# Fitting a minibinder to the ATP-binding domain of an ABC transporter

An exposed β-strand offers hydrogen bonds to almost any backbone, so a binder must distinguish it by fitting the surrounding side chains, both oily and charged. That was the problem posed by the ATP-binding domain of an ABC transporter from Streptococcus ictaluri. Nothing here was measured; all structures and effects are predictions.

Target sequence: MFNTSILENIRMGRQTATDEEVLRAARLANVDAIVAKLPQGYQTIIGENGSKLSGGERQRISIARAFLKDAPIILLDEMSASLDVENEMAIQNSIRQLIKNKTVITVSHRMKSIEKADHIVVIDKGKVQAKGNHESLLVQSELYRNMVIKSRLSDDFSY

Starting binder, 89 residues: DEEEEEERESIFIADKREGNNRYITLYYWGPLPEEPDEEKIEKYIKKAFKELGFEVTNFKMKKVKDDDDGKIKIVINFKVDGKDITIIV

Structure prediction before any mutation:
């Protein structure tokens, strides 16, 4: 977050945007709910010298910035950080609208996130060790099989 | 925490198309070594994205102590086709 107002933090997505465009992006990301709790509304200063925002509130501002930018490639790892259930519902709806017809990049620690992919590339020792879908990699790659087994053991450990 | 769990520097990158959407997932499993080799990690990430047709630039890696839990985290920054990506391990 930049050390400026919420309005200007969102405008960082596209600095030529009008106030009307910034506010529309904010509405799509449900930032109105945040500013309704703040006495200075969208003029509230945040960042280093300003108000602290929760992780979910910071995420909504990031989503608003992404709506305003409307880029063909979207990064979700910051947007998928620890969410409670109620926040998750509203944020998931915003994200679903944001990502339509785009390339989405995600960072994941969960094997389940990649098992249904069309194409998986296994990189080890600086080289491509194997390529394929989940089923073919289970046959051709000992490294991939071992990682799947370890992932499933970690899942069972959680109860 | 079994000592036999390897601190593998393996990276998987997955590509899934669904309608007009493309989903790219960078997957890594397990912790990084205590003294991770920045040049090696950069090479791995560049190789992964290159296999899917993307260019990685502006790679940086640093250690950061998290004030909330006191743990050391590795922050990795780079760009994919001009888009900033941050990974925290």
């Amino acid at each position: 977050m930049f050390n400026t107002s919420i309005l200007e933090n969102i405008r960082m997505g596209r600095q030529t945007a009008t106030d009307e465009e910034v506010l529309r992006a904010a509405r799509l990301a449900n930032v109105d709910a945040i500013v309704a709790k703040l006495p200075q509304g969208y003029q509230t200063i945040i960042g280093e010298n300003g108000s602290k925002l929760s992780g979910g509130e910071r995420q909504r501002i990031s989503i608003a910035r992404a709506f305003l930018k409307d880029a063909p490639i979207i990064l979700l790892d910051e947007m998928s950080a620890s969410l409670d259930v109620e926040n998750e519902m509203a944020i998931q709806n915003s994200i679903r609208q944001l990502i339509k017809n785009k390339t989405v990049i995600t960072v994941s620690h969960r094997m389940k996130s990649i098992e249904k992919a069309d194409h998986i590339v296994v990189i080890d020792k600086g080289k491509v060790q194997a390529k394929g879908n989940h089923e073919s990699l289970l046959v051709q790659s000992e490294l991939y099989r071992n990682m799947v087994i370890k992932s499933r053991l970690s899942d069972d450990f959680s109860y | 925490d079994e000592e036999e769990e390897e601190e593998r520097e393996s990276i998987f990158i997955a590509d899934k198309r669904e309608g007009n959407n493309r989903y790219i997932t960078l997957y890594y499993w397990g912790p990084l070594p205590e003294e991770p080799d920045e040049e090696k990690i950069e090479k791995y990430i560049k190789k992964a994205f290159k296999e899917l047709g993307f260019e990685v630039t502006n790679f940086k890696m640093k250690k950061v102590k998290d004030d909330d839990d006191g743990k050391i985290k590795i922050v990795i920054n780079f760009k994919v086709d001009g888009k900033d990506i941050t990974i925290i391990v």

The binder's first strand paired with target residues D118 to I123, and its second with target K102 to S108. Each variant carried mutations in the binder and was compared with the parent, the best design up to that point.

## L26Y and F54K

L26, in the second strand, formed backbone hydrogen bonds with target T106 and S108, while loop residue F54 grazed target I73 and T103. The predicted verdict was a greatly impaired binder. No reliable complex emerged, so contacts could not explain the loss, though a bulkier ring and a new charge may both have been hard to accommodate.

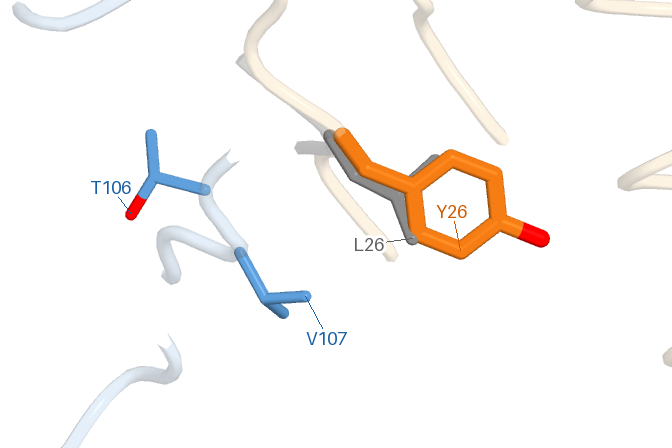
L26Y beside target T106 and V107, with the old side chain gray, the new one orange and target residues blue. Throughout, dashed lines are the polar contacts of just the one model drawn; the discussion ignores those that don't recur across predictions.

## T25N and E51D

T25 rested against target I114. E51, in the second helix, touched target V121 and V128 and formed a salt bridge with K131. The predicted effect on binding was a large reduction. Both replacements only brushed the target. Aspartate was probably too short for the salt bridge, and asparagine lacked threonine's methyl group for the oily I114.

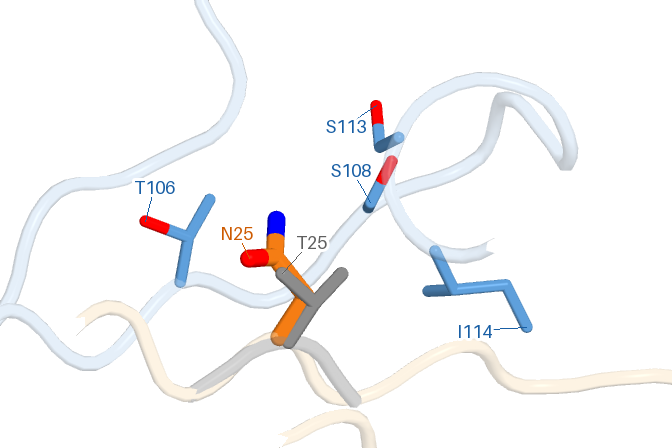
T25N near target T106, S108, S113 and I114.

## S10N and L26K

S10, in the first strand, hydrogen-bonded to target D124, and L26 paired with target T106 and S108. This variant was expected to bind far less avidly than the parent. Again the binding mode was uncertain. Both failures to dock involved replacing L26, suggesting a need for a moderately sized aliphatic residue there, although neither isolated it.

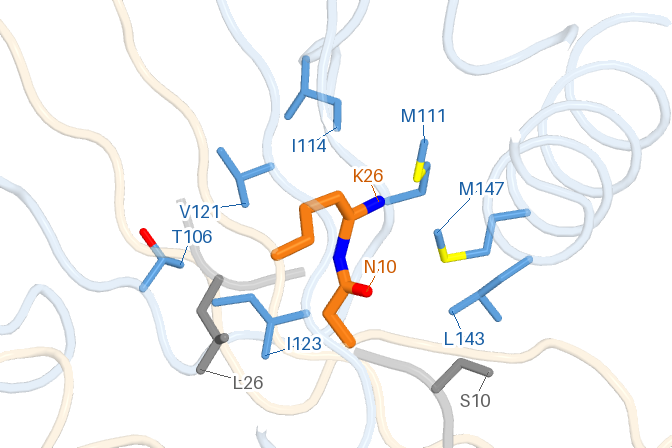
L26K and S10N with target T106, M111, I114, V121, I123, L143 and M147.

## D15A and F54M

D15 paired through its backbone with target D118 and H119, and F54 lay at the edge of target I73 and T103. Together the mutations were computed to be unfavorable for binding. A15 kept the backbone bonds, and M54 only skimmed I73. Contacts from binder Y28 to target V107 and binder I85 to target I105 disappeared, perhaps reflecting a shift in packing.

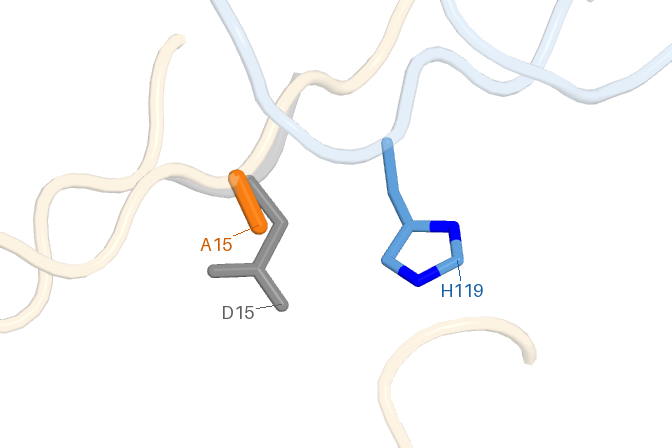
D15A beside target H119.

## K16M and Y27F

K16 touched target A117, while Y27 lay against target H109, R110, M111 and I114. The modelled verdict was an impaired binder. Both replacements kept these neighbors, with M16 adding target K116 and F27 adding target S108, but binder F12 lost target M111. The contacts gave no clear explanation; the missing charge or hydroxyl may have mattered.

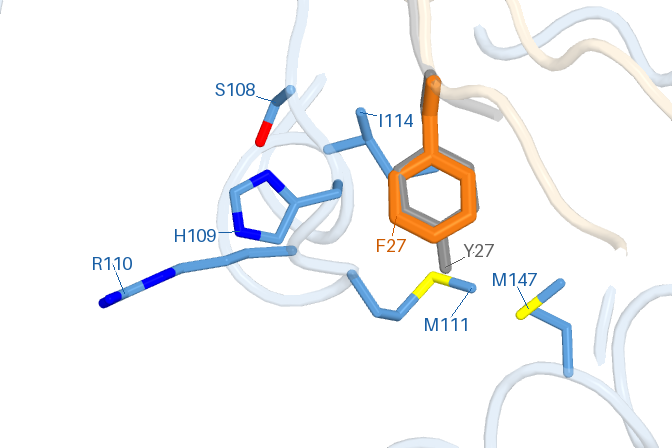
Y27F among target S108, H109, R110, M111, I114 and M147.

## N21T and Y44Q

N21 hydrogen-bonded to the backbone of target N101 and K102. Y44, in the second helix, covered target I123 to G126 and bonded to the backbone of K125 and G126. The predicted effect was an improvement, and this variant became the parent.

Q44 reproduced the tyrosine's contacts without a ring. T21 moved its hydrogen bond to the backbone of target I99 and also leaned on that residue. Threonine's hydroxyl, methyl group and preference for strands plausibly suited this spot, although either mutation could have supplied the gain.

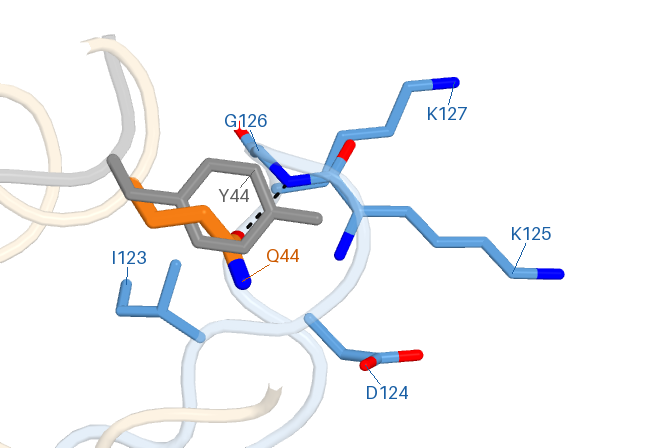
Y44Q beside target I123, D124, K125 and G126.

## R22I and F54L

R22 paired with target K102 and V104 and touched T103, while F54 now sat firmly against target I73 and T103. The variant was expected to bind much less avidly than the parent. I22 retained the arginine's contacts, but L54 had no lasting contact with the target. Leucine may have been too small to replace the ring.

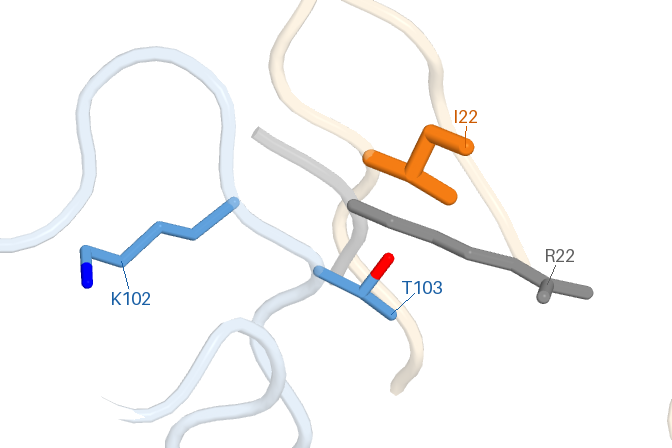
R22I beside target K102 and T103.

## F54H and V80L

F54 contacted target I73 and T103, and V80, in the fourth strand, contacted target I105. The pair was predicted to be strongly unfavorable. H54 disengaged, L80 switched to I73, and binder F12 and I13 lost target M111 and V121, respectively. Every F54 replacement had accompanied a loss, suggesting that a large nonpolar ring suited this position.

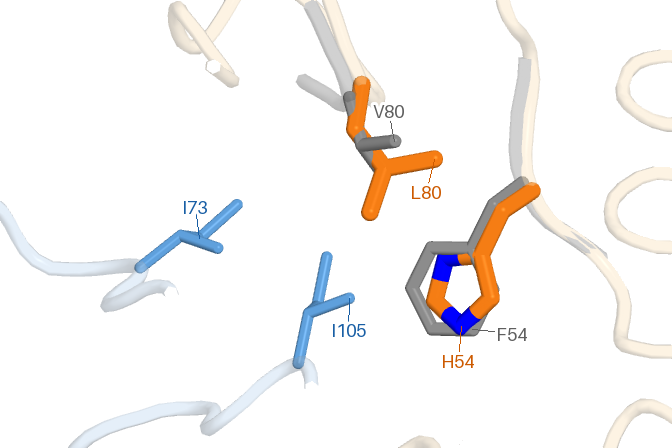
V80L and F54H near target I73 and I105, with the old binder superimposed on the new pose.

## I11L and Y27H

I11 met target I123 through both backbone and side chain, and Y27 lay against target H109, R110, M111 and I114. The computed verdict was a roughly equivalent binder, so the parent stayed. L11 kept only the backbone pairing, while H27 kept the tyrosine's neighbors and hydrogen-bonded to the H109 backbone. A small loss and gain may have cancelled.

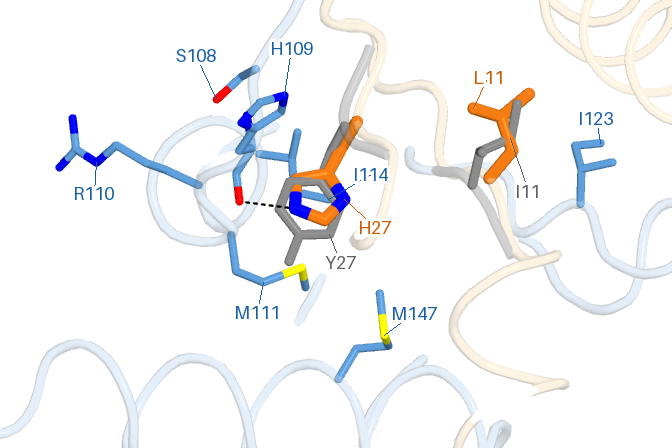
Y27H and I11L with target H109, R110, M111, I114 and I123.

## E7L and K83Q

E7, in the first helix, had no persistent target contact, and K83, in the fifth strand, grazed target I73. The predicted effect was an improvement, and both mutations were carried forward.

L7 settled against target L143, N146, M147 and K150, and Q83 against I73. Binder Y27 also reached target M147, although binder S10 lost its hydrogen bond to target D124. Replacing charged residues near hydrophobic surfaces probably allowed more surface to be buried, but the two contributions could not be separated.

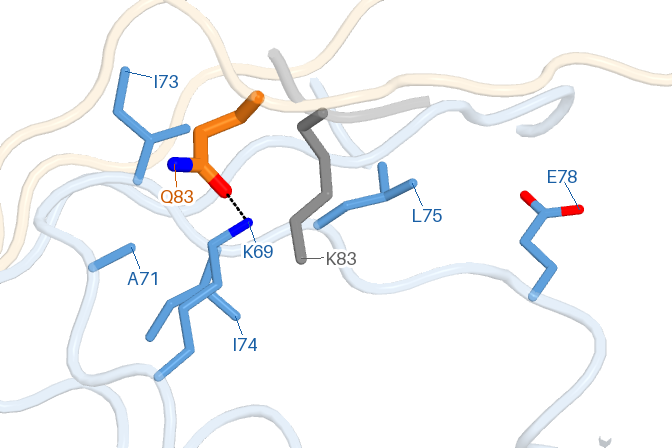
K83Q near target K69, A71, I73 and L75.

## I13W and K16M

I13 paired with target V121 and rested its side chain there, while K16 touched target A117. The variant was expected to bind far less avidly than the parent. W13 kept only the backbone pairing, and M16 again added target K116. Binder I11 lost its packing with target I123, and binder A14 and T25 lost target I114, suggesting that the bulky indole disturbed both strands.

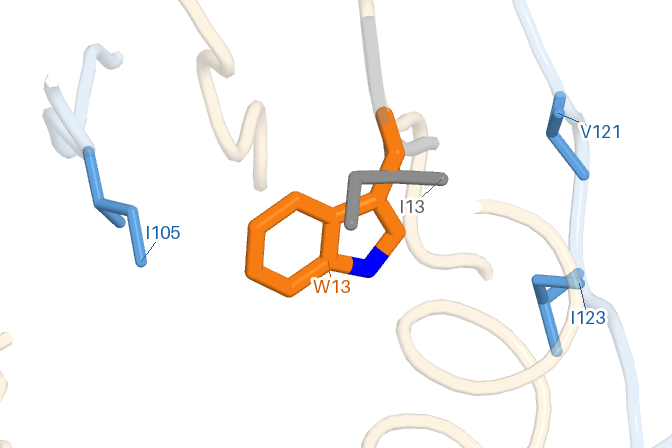
I13W near target I105, V121 and I123.

## I24M and Y27T

I24 touched target T103 and paired with V104 and T106. Y27 spanned target H109, R110, M111, I114 and M147. The mutations were modelled as unfavorable for binding. M24 preserved its contacts, but T27 missed R110 and M147, and binder L26 lost target V107. Threonine was probably too small to cover this surface.

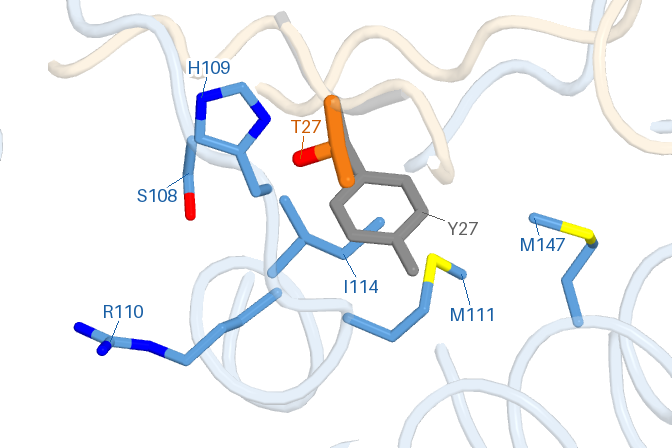
Y27T among target H109, R110, M111, I114 and M147.

## I11F and Q83P

I11 lay against target I123, and Q83 against target I73. The predicted verdict was an impaired binder. F11 kept the backbone pairing but, like leucine before it, lost the side-chain contact. P83 still touched I73, yet proline lacks a backbone NH and may have distorted the fifth strand.

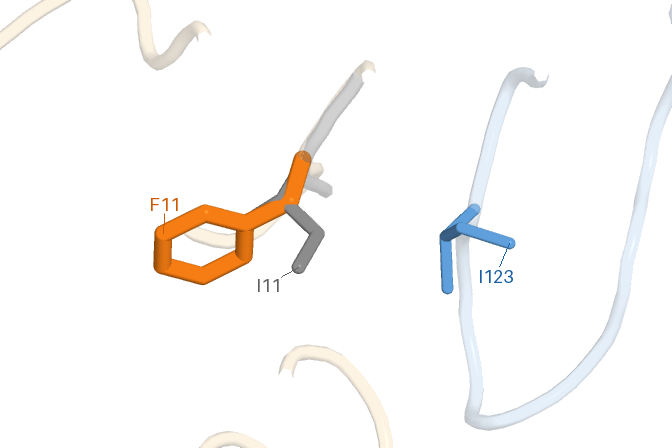
I11F beside target I123.

## A14N and R22M

A14 touched target I114, and R22 paired with target K102 and V104. The computed effect was a large reduction in binding. M22 kept the pairing, and N14 reached target I114, A117 and I120, but binder F12, K16 and T25 each lost a contact. A polar amide may have crowded this nonpolar space. Both R22 replacements had also accompanied large losses, which the contacts at that position did not explain.

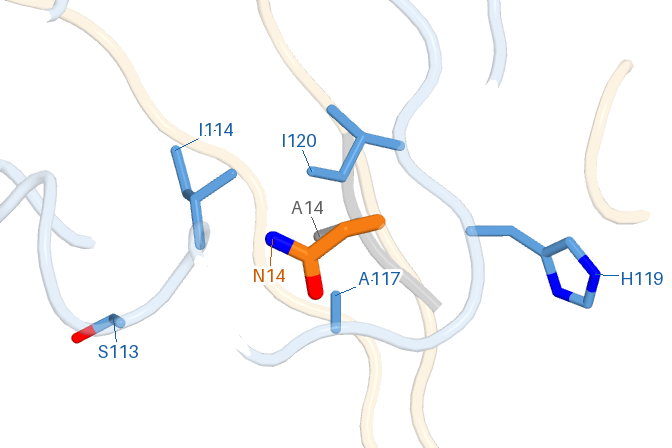
A14N among target S113, I114, A117, H119 and I120.

## I13M and I24L

I13 rested on target V121 and I24 on target T103, each also pairing through its backbone. The variant was expected to bind about as avidly as the parent, which was retained. The backbone bonds survived; M13 lost its side-chain contact with V121, while L24 added target I105. These modest hydrophobic exchanges apparently balanced or mattered little.

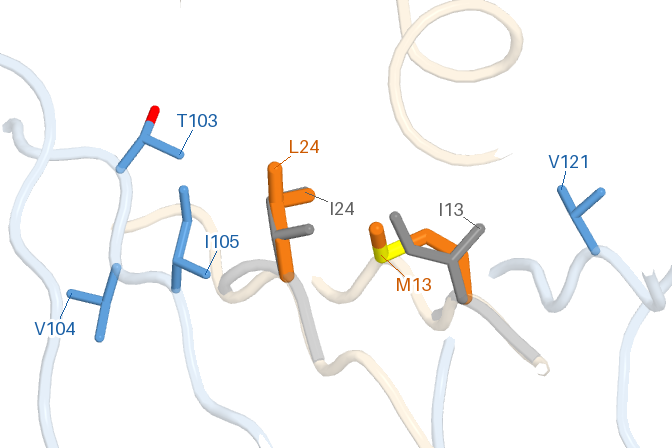
I24L and I13M with target T103, V104, I105 and V121.

## A14G and V80L

A14 contacted target I114, and V80 contacted target I105. The pair was predicted to be favorable for binding and was kept.

G14 only brushed target I114, A117, H119 and I120, L80 moved onto target I73, and binder E9 gained backbone pairing with target K125. Removing the methyl group may have let the first strand settle and extend its pairing. V80L had earlier accompanied a large loss alongside F54H, so it appeared acceptable in the right context, though its own contribution remained unknown.

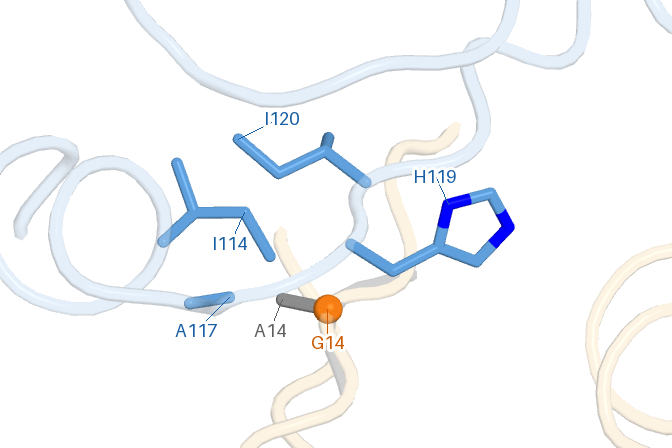
A14G near target I114, A117, H119 and I120.

## The resulting design

The best design combined E7L, A14G, N21T, Y44Q, V80L and K83Q. It was predicted to bind far better than the starting binder, with a confidently modelled interface.

Final sequence: DEEEEELRESIFIGDKREGNTRYITLYYWGPLPEEPDEEKIEKQIKKAFKELGFEVTNFKMKKVKDDDDGKIKIVINFKLDGQDITIIV

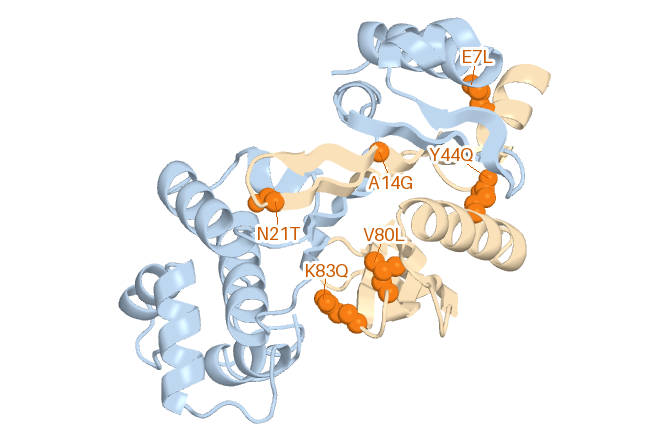
The final complex, with the target pale blue, the binder pale orange and the side chains that differ from the start as orange spheres.

## What the predictions favor at this site

The predictions favor two paired strands, with binder positions 11, 13 and 15 along target D118 to I123, and positions 22, 24 and 26 along target K102 to S108. Backbone pairing persisted in many poorer variants, so side-chain fit appears decisive, although paired mutations leave each preference an inference.

On the binder, medium aliphatic residues suit positions 11, 13, 24 and 26, and position 14 should stay tiny. F12 and L7 cover the surface around target M147, where Y27 also reaches; histidine appears tolerable at 27. Phenylalanine at 54 and leucine at 80 suit the region around target I73. Favored polar residues include threonine at 21 and 25, glutamine at 44 and 83, and a glutamate at 51 long enough to reach target K131.

The predictions argue against replacing L26, F54, R22 or K16, and against large rings at 11 or 13, asparagine at 14, a small side chain at 27 or proline at 83.